Q: What stands out at this site is an aspartate on a target strand, reached by a binder arginine and by the binder's own backbone, with a lysine of opposite charge two residues along. What are the two chains?

A: The target is a VOC domain-containing protein from Sphingobium, and the binder is a 65-residue minibinder. Every structure and every outcome here is computed, not measured; whether any design really binds is unknown.

Target: MGRIDQIGIIVEDLDAGVQSWMTRLGIGPWTLFRNVTMRGQYRGADTLVTCDVAMGYQGETQVELMQITNDAPSPYRDASGALLTGMHHIAWVVDDLDAAVAGAQADGMTLAFMASSPGTRVAYLESEGQPGMMYEFIESPATRELMDSGIAATRTWDGTNPVTVIDMKAS
Starting binder: MTEFEELEQLLEEINEKFAAKGLTSLKLRKDGTIPVEYADDASDDNKGFILTYIVRSVNPFLYVR

Folding the sequences together gives this model.
Amino acid sequence: MGRIDQIGIIVEDLDAGVQSWMTRLGIGPWTLFRNVTMRGQYRGADTLVTCDVAMGYQGETQVELMQITNDAPSPYRDASGALLTGMHHIAWVVDDLDAAVAGAQADGMTLAFMASSPGTRVAYLESEGQPGMMYEFIESPATRELMDSGIAATRTWDGTNPVTVIDMKAS
Amino acid sequence: MTEFEELEQLLEEINEKFAAKGLTSLKLRKDGTIPVEYADDASDDNKGFILTYIVRSVNPFLYVR
């Protein structure tokens, strides 16, 4: 696996989270995707997770803030259904998701969640030795291009137009 | 043209460009939000490519104006 591509943080209020990261840490601009749907399996059971997601960049690392908007079973909630707010996962973009998952399982990791959204498949794994941390692989032909453009935009950002909102409408 | 009107025109051009690949609506709301709608049968690959194209195109810091 190469460098870490993303750090993922669960927030209760996405708009407040974006404002805080921008105001406190100077990270911007942000692209915010509302009404994202992830369909797949969590610990062997079918699930459909809905969320709003914001993406910003520090250097070449994507900062992903996620607000989970339904109560479906997911790696973003504990066994009681409470949100796992705060630092949640690190992620890598991979060319072959099935190979990345198989490699991690051979190294003793457990697949917790596999899901898809338009143009993207993801897998979340966990390690018994590192409870409370998730490890994500992201397979998407378009995600590397999306990240490259966000990294470039961050480099030249002048502080204006801090948030772009794209509404995906759950359909 | 104002910046708002320029973005509306850009989104209209993108909407026309990808109509055959399943983009059915791409609009600019007064509050600056950009709703995106796809045909029911649009492929996931097309949706992903179109979304990335939209995000790149509306980024003012990649295409200096």
């Amino acid at each position: 696996m190469g460098r870490i591509d993303q750090i993922g943080i669960i927030v209760e209020d996405l708009d407040a989270g974006v404002q805080s990261w921008m105001t406190r840490l100077g990270i911007g601009p942000w692209t915010l995707f509302r009404n994202v749907t992830m369909r797949g399996q969590y610990r062997g059971a079918d699930t459909l997770v809905t969320c709003d997601v914001a993406m910003g960049y520090q250097g070449e690392t994507q900062v992903e803030l996620m607000q989970i908007t339904n109560d479906a079973p997911s790696p973003y909630r504990d066994a009681s259904g409470a949100l796992l707010t705060g630092m949640h996962h690190i992620a890598w973009v991979v060319d072959d998701l099935d190979a990345a998952v198989a490699g991690a399982q051979a190294d003793g990791m457990t697949l917790a969640f596999m899901a898809s959204s338009p143009g993207t498949r993801v897998a979340y794994l966990e390690s018994e030795g590192q409870p409370g941390m998730m490890y994500e692989f992201i397979e998407s032909p378009a995600t590397r291009e999306l990240m490259d453009s966000g990294i470039a935009a961050t480099r030249t950002w002048d502080g204006t137009n801090p948030v772009t909102v794209i509404d995906m409408k759950a359909s | 043209m104002t910046e708002f009107e320029e973005l509306e025109q850009l989104l209209e051009e993108i909407n026309e460009k990808f109509a055959a690949k399943g983009l059915t609506s791409l609009k600019l709301r007064k509050d600056g939000t950009i709703p995106v709608e796809y045909a029911d049968d649009a492929s996931d690959d097309n949706k992903g490519f179109i979304l990335t194209y939209i995000v790149r195109s509306v980024n003012p810091f990649l295409y200096v104006r």

Q: So how does the starting design sit on that aspartate?

A: It is the target's Asp167. Binder strand 2 runs beside it: Ile34 and Val36 share backbone hydrogen bonds with it, and Arg29 forms a salt bridge to it. Glu37 pairs with the target's Lys169. A binder helix covers the rest, with Leu51 and Val55 on target Phe33, Arg56 paired with Glu145, and Phe61 against Ala153 and Trp157. This design is the first parent sequence.

Q: Step 1 is V36T. Val36 sits mid-strand, bonded through its backbone to the target's Asp167. What does threonine do?

A: The predicted effect is strongly negative, and the parent sequence stays. The model no longer settles on a trustworthy placement, so there are no new contacts to read. Threonine could keep the same backbone bonds, so the contacts don't explain the loss; its added polarity may suit this spot poorly.

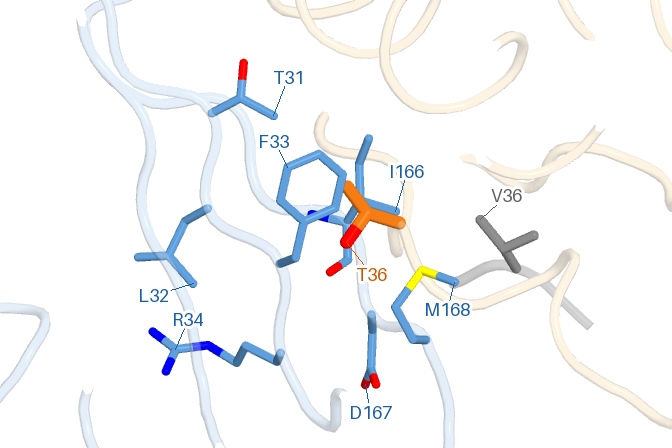
Close-up of V36T, with the old side chain gray, the new one orange and target residues Thr31 to Arg34 and Ile166 to Met168 blue. These views use one predicted model apiece and draw its polar contacts as dashes; the text goes by what most predictions agree on, which may be fewer bonds.

Q: Step 2 combines R29K, E37H and K47R. Arg29 holds target Asp167, Glu37 holds target Lys169, and Lys47 rests on target Pro118. Does the trio help?

A: It is predicted to bind worse, so the parent sequence is unchanged. Lys29 makes no lasting contact. His37 hydrogen-bonds to the backbone of Lys169 and touches Ser171, but the salt bridge is gone. Arg47 still rests on Pro118, while Val55 loses Thr31. Giving up the acid opposite Lys169 may contribute, though three mutations together cannot be told apart.

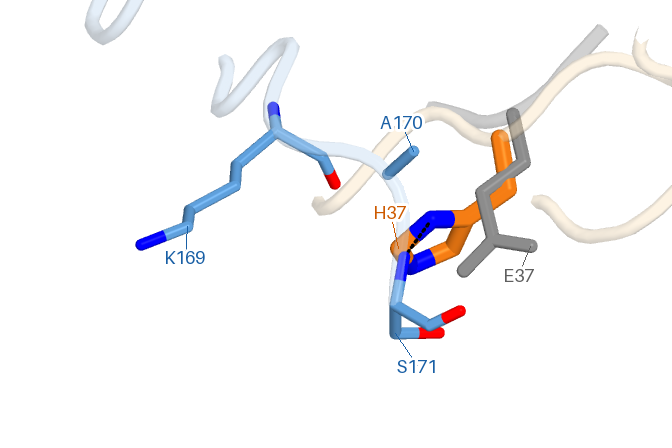
Close-up of E37H beside target residues Lys169, Ala170 and Ser171.

Q: Step 3 is G32Y. Gly32, on the same strand, only just comes near the target's Val165. Is there room for a tyrosine?

A: The mutation is expected to hurt badly, and it is not kept. Again no reliable placement emerges. Glycine has no side chain, so a large aromatic ring probably crowds the place where the two strands meet.

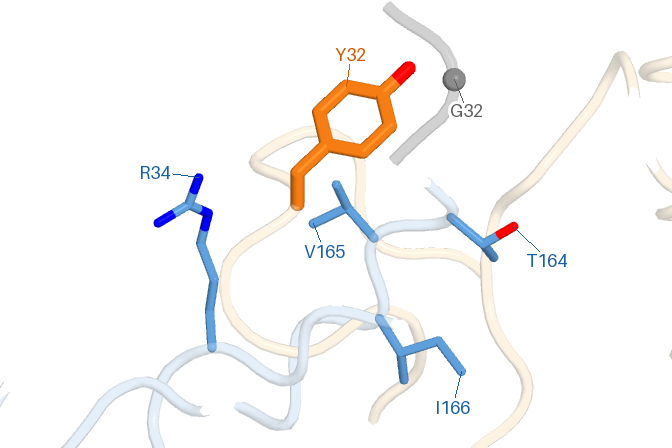
Close-up of G32Y beside target residues Arg34, Thr164, Val165 and Ile166.

Q: Step 4 is P35A. Pro35 lies between the two binder residues that pair with the target strand, and its side chain makes only marginal contact with Asp167. What does alanine change?

A: P35A is predicted to improve binding, and it joins the parent sequence. Ala35 itself touches Asp167 no more than proline did, but Arg29 now lies against Asp167 as well as pairing with it. A likely reason is that alanine, unlike proline, has an ordinary backbone that fits easily into a strand.

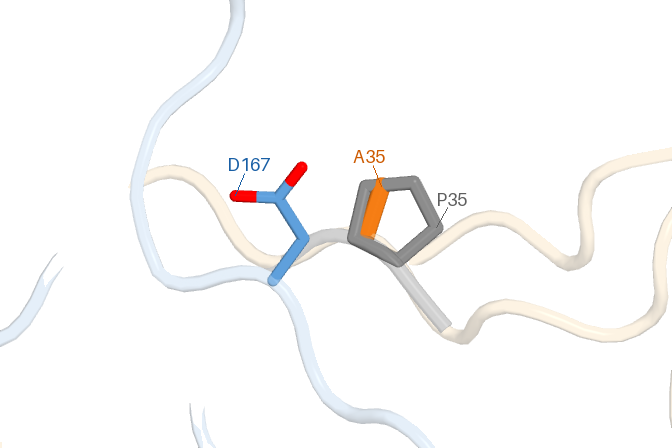
Close-up of P35A beside target residue Asp167.

Q: Step 5 puts three mutations on that new parent: A35L, I54L and L62V. Ala35 and Ile54 barely reach Asp167 and Ile166 of the target, while Leu62, on the helix, covers Ser149 and Ala152. What follows?

A: The set is predicted to impair binding, so Ala35, Ile54 and Leu62 remain. Leu35 now presses on Asp167 and Leu54 on Ile166, but Val62 comes only marginally near Asn161. Asn59 gains a hydrogen bond to Ser149; Arg29 loses Asp167 altogether, and Tyr38 loses Met168. The bulkier Leu35 may be what displaces Arg29, but the overall loss cannot be pinned on one mutation.

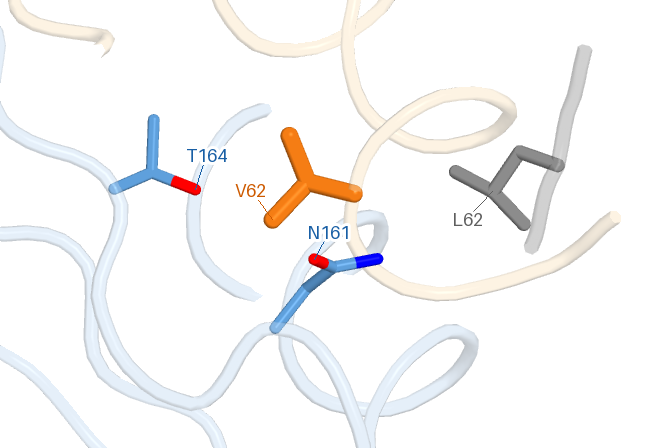
Close-up of L62V beside target residues Asn161 and Thr164.

Q: Step 6 is D44N. Asp44, at the start of the helix, shares a backbone hydrogen bond with the target's Gly119. Does trading the charge for an amide matter?

A: The predicted effect is neutral, and Asp44 is retained. Asn44 keeps the backbone bond, and its side chain adds hydrogen bonds to the backbones of Ser117 and Gly119 and contact with Pro118. Thr52 also gains a bond to the backbone of Ala142. Against that, Leu62 loses Ser149 and Ala152, so gains and losses may cancel.

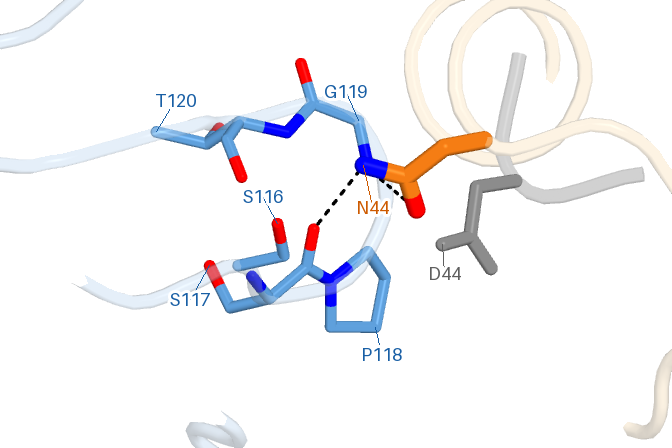
Close-up of D44N beside target residues Ser116 to Thr120.

Q: Step 7 is F61L. Phe61, near the end of the helix, lies on the target's Pro29, Ala153 and Trp157. What if that ring goes?

A: The predicted effect is positive, and Leu61 enters the parent sequence. It makes no lasting contact itself. Elsewhere, Glu3 bonds to Asn161, Asn59 to Ser149, and Ile34 meets Ile166, while Arg56 and Leu62 lose Ser149 and Leu62 also loses Ala152. The smaller side chain may let its neighbors resettle, but the contacts explain this only partly.

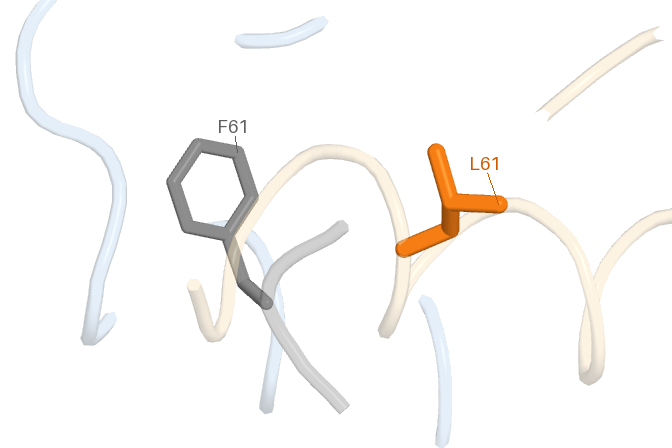
Close-up of F61L, where no target residue is close enough to be drawn.

Q: Step 8 is N15R. Asn15 is on the first helix and has no lasting contact with the target. Can an added positive charge there matter?

A: It is predicted to bind worse, and Asn15 stays. Arg15 doesn't reach the target either. Leu62 gains a backbone hydrogen bond to Asn161 and contact with Thr164, while Glu3 loses its bond to Asn161. Nothing in these contacts clearly accounts for the result.

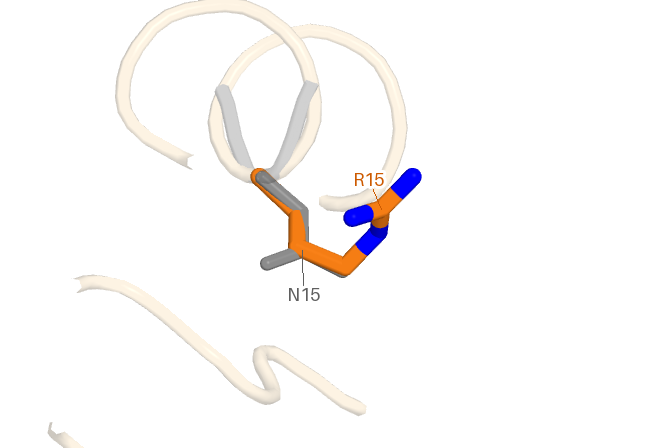
Close-up of N15R, where no target residue is close enough to be drawn.

Q: Step 9 joins F4R, P60Y and V64L. Phe4 and Pro60 have no lasting target contact, and Val64 only approaches Thr156. What does the combination do?

A: Together they are expected to help, and all three go into the parent sequence. Arg4 and Tyr60 still don't engage the target. Leu64 now lies against Ala152, and Arg56 regains Ser149, though Asn59 gives up Ala153. The longer greasy side chain at 64 plausibly contributes, but the three were not separated.

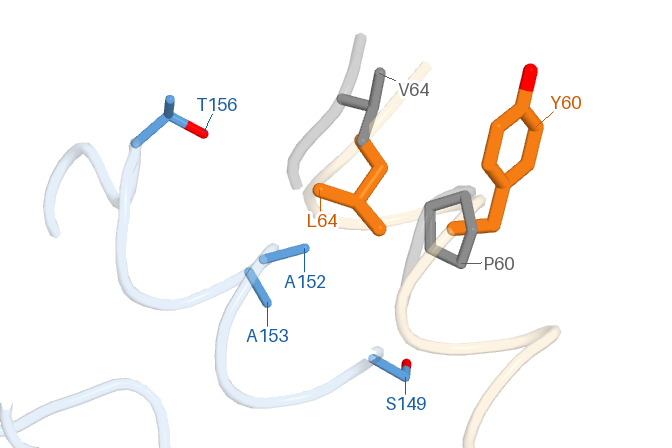
Close-up of V64L and P60Y beside target residues Ser149, Ala152, Ala153 and Thr156.

Q: Step 10 changes three helix residues: D44H, L51R and R56P. Asp44 meets Pro118 and Gly119, Leu51 covers Phe33 and Met168, and Arg56 pairs with Glu145 and touches Ser149. How does the helix take it?

A: This is predicted to bind far worse, and none of it is kept. The model finds no placement it can stand behind. Proline tends to disrupt a helix, so R56P is a reasonable suspect, but the other two changes cannot be cleared.

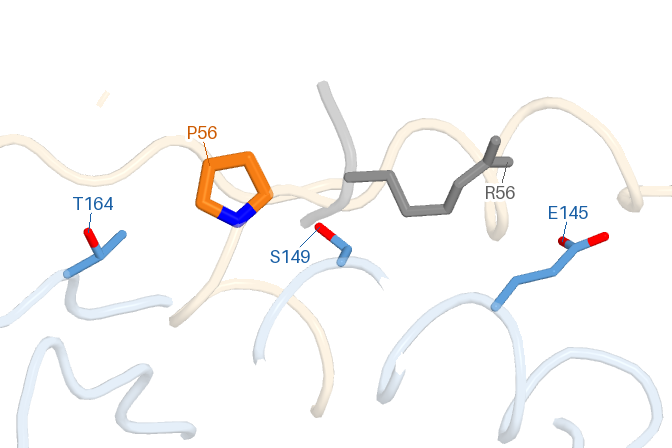
Close-up of R56P beside target residues Glu145, Ser149 and Thr164.

Q: Step 11 is R4F, T52V and L61F. Arg4 and Leu61 touch nothing lasting, while Thr52 rests on the target's Ala142 and Leu146. Any shift?

A: Hardly any is predicted, so the parent sequence stands. Val52 keeps both of its neighbors, as expected from a side chain of nearly the same shape. Phe4 and Phe61 remain without lasting contact. Glu37 gains Ala170, and Glu3 loses its hydrogen bond to Asn161.

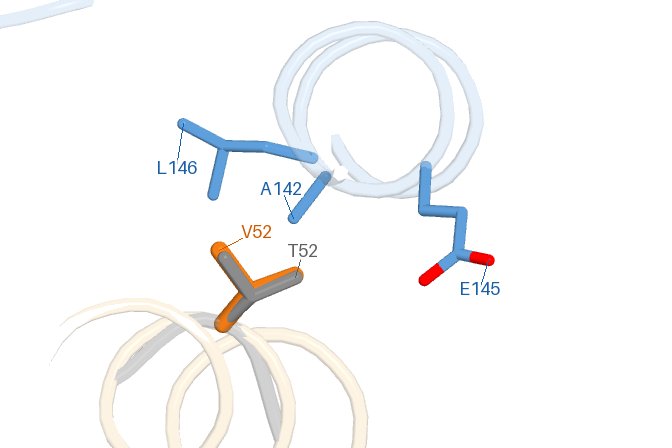
Close-up of T52V beside target residues Ala142, Glu145 and Leu146.

Q: Step 12 is A39E. Ala39 sits in a loop just after the strand, only grazing the target's Ser171. Does an acid find a partner?

A: No; the predicted effect is flat, and Ala39 remains. Glu39 finds no lasting contact, though nearby Glu37 also touches Ala170. With so little contact there to begin with, there was probably little to lose.

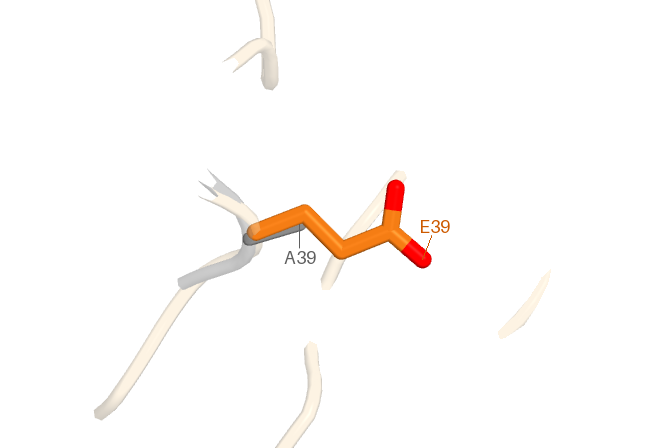
Close-up of A39E, where no target residue is close enough to be drawn.

Q: Step 13 is L64I. Leu64 lies on the target's Ala152. Is the exact shape important?

A: Apparently not: isoleucine is predicted to bind about equally well, and Leu64 is retained. Ile64 still covers Ala152, while Asn59 regains Ala153 and Tyr63 gains a hydrogen bond to Thr164. Both side chains are greasy and similar in size, which probably explains the tie.

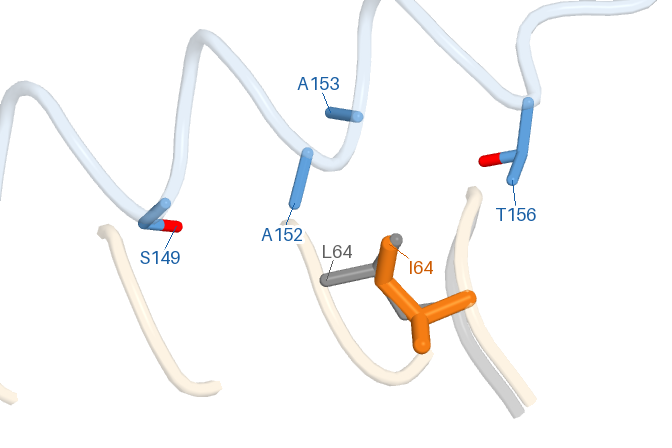
Close-up of L64I beside target residues Ser149, Ala152, Ala153 and Thr156.

Q: Step 14 is R29A, L51K and N59D. Arg29 pairs with Asp167 but sits close to the like-charged Lys169; Leu51 covers Phe33 and Met168; Asn59 hydrogen-bonds to Ser149. What happens when all three change?

A: Little overall, according to the prediction, and the parent sequence is unchanged. Ala29 loses the aspartate. Lys51 still covers Phe33 and Met168, perhaps because much of its long chain is greasy, and Asp59 keeps the bond to Ser149. Thr52 gains Glu145, and Leu64 gains Ala153.

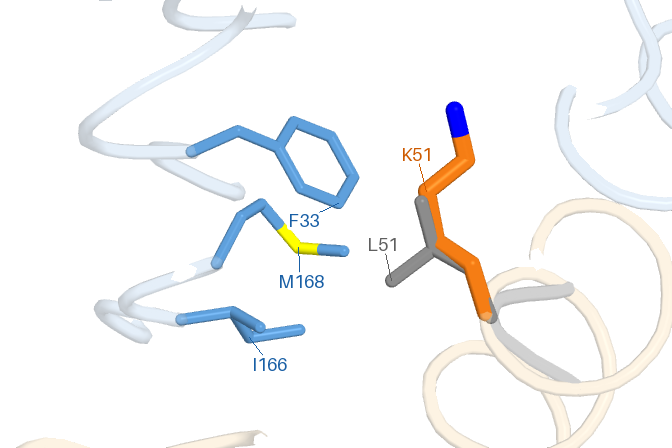
Close-up of L51K beside target residues Phe33, Ile166 and Met168.

Q: Step 15 is E3Q. Glu3, near the start of the binder, hydrogen-bonds to the target's Asn161. Does the charge count?

A: The predicted effect is neutral, so Glu3 stays. Gln3 only just approaches Asn161, and the bond is gone. That contact probably contributes little.

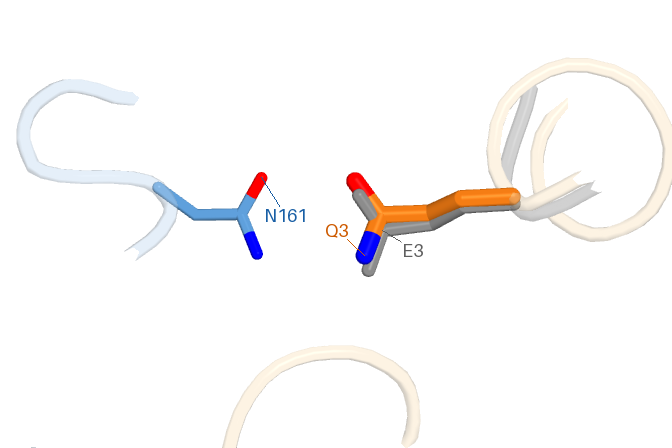
Close-up of E3Q beside target residue Asn161.

Q: Step 16 is L51W, at the leucine covering Phe33 and Met168. Does a larger aromatic surface pay?

A: It is predicted neither to improve nor to impair binding, and Leu51 is kept. Trp51 holds both residues, adds Leu146 and hydrogen-bonds to the backbone of Pro118. Arg56 also gains Leu146, but Thr52 loses it, so part of the gain may simply replace existing contact.

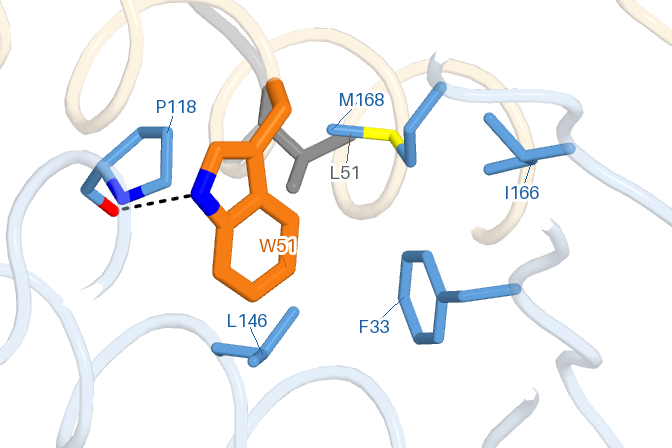
Close-up of L51W beside target residues Phe33, Pro118, Leu146, Ile166 and Met168.

Q: Step 17 is K47R on its own. Lys47 rests on the target's Pro118. Is arginine any different?

A: Not noticeably, by the prediction, and Lys47 remains. Arg47 rests on Pro118 just the same. Both side chains are long and positively charged, so a tie is unsurprising.

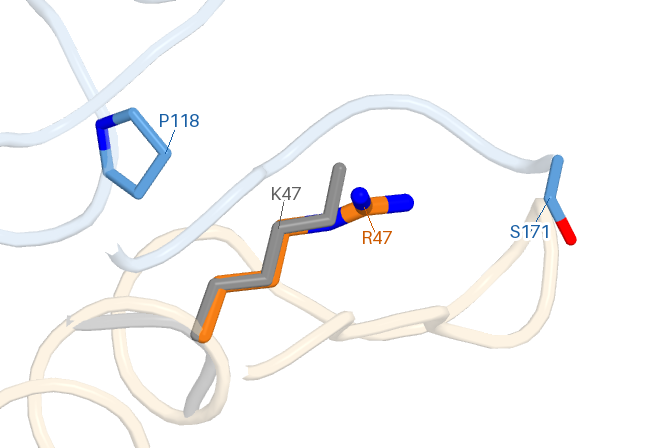
Close-up of K47R beside target residues Pro118 and Ser171.

Q: Step 18 is R29Q, which removes the charge facing Asp167 and sitting near Lys169. Is that salt bridge essential?

A: The prediction suggests not: binding is expected to hold level, and Arg29 is retained. Gln29 loses Asp167 and only approaches Lys169. Attraction to the aspartate may be partly offset by repulsion from the lysine.

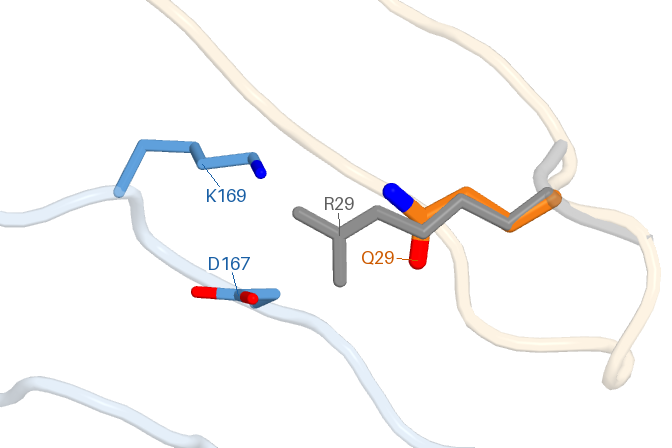
Close-up of R29Q beside target residues Asp167 and Lys169.

Q: Step 19 is A35P, Y38Q and R56G. Ala35 and Tyr38 graze Asp167 and Ser171, while Arg56 pairs with Glu145 and covers Ser149. What is the result?

A: The set is predicted to impair binding severely and is rejected. Pro35 stays marginal, Gln38 touches nothing lasting, and Gly56 only nears Ser149, with the Glu145 salt bridge gone. Asp44 loses Pro118, Thr52 loses Leu146, and Glu3 swaps its hydrogen bond for plain contact with Asn161. Val58 gains Thr164 and Asn59 gains contact with Ser149. Losing the charge pair at 56 may matter, but the mutations came together.

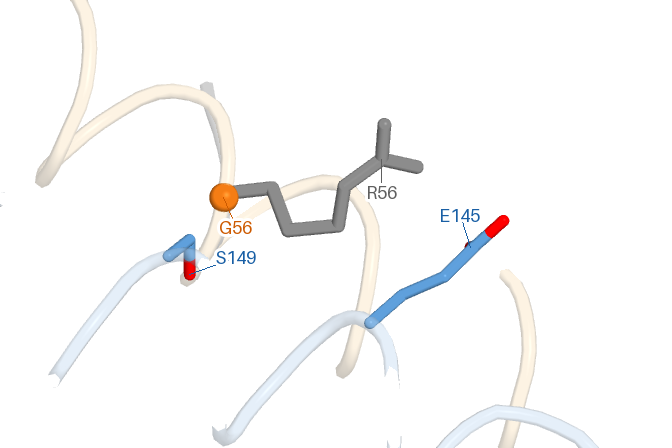
Close-up of R56G beside target residues Glu145 and Ser149.

Q: Which design comes out best overall?

A: The parent sequence set at step 9, carrying P35A, F61L, F4R, P60Y and V64L. It is predicted to bind far better than the start. In its model, Tyr63 covers Pro29, Ala153 and Trp157, the patch that Phe61 first held.

Final binder: MTEREELEQLLEEINEKFAAKGLTSLKLRKDGTIAVEYADDASDDNKGFILTYIVRSVNYLLYLR

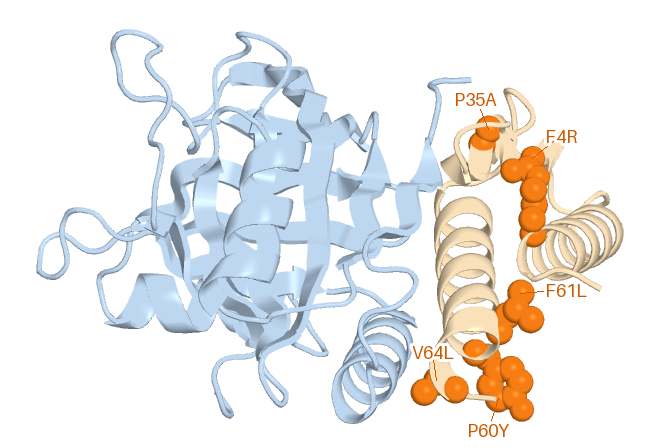
The whole final complex, with the target pale blue, the binder pale orange and the side chains that differ from the start shown as orange spheres.

Q: What, then, does this target want from a binder?

A: The predictions favor a strand that pairs cleanly with Val165 and Asp167. Keep glycine at 32 and valine at 36, and put a small residue that isn't proline at 35: alanine helped alone, while leucine and a return to proline appeared only in losing sets. An acid at 37 suits Lys169, though its replacement was tried only in company. Arg29 looks optional, since glutamine alone was level.

On the helix, position 51 should cover Phe33 and Met168; leucine and tryptophan do so equally well, and lysine was tolerated in a set. Val55 supports the same greasy patch but was never varied. Threonine or valine seems to serve at 52, and leucine or isoleucine at 64 against Ala152. Arginine at 56 answers Glu145; proline and glycine there both came in sets that lost heavily, so avoid them, with some doubt about how much blame they carry. Leucine at 61 beat phenylalanine when tested alone, although phenylalanine was level in a later set.

Positions 3, 39, 44 and 47 tolerated the single swaps tried, so they offer room for other needs. Being far from the target is no guarantee of freedom, though: arginine at 15 was predicted to hurt, for reasons the contacts don't show.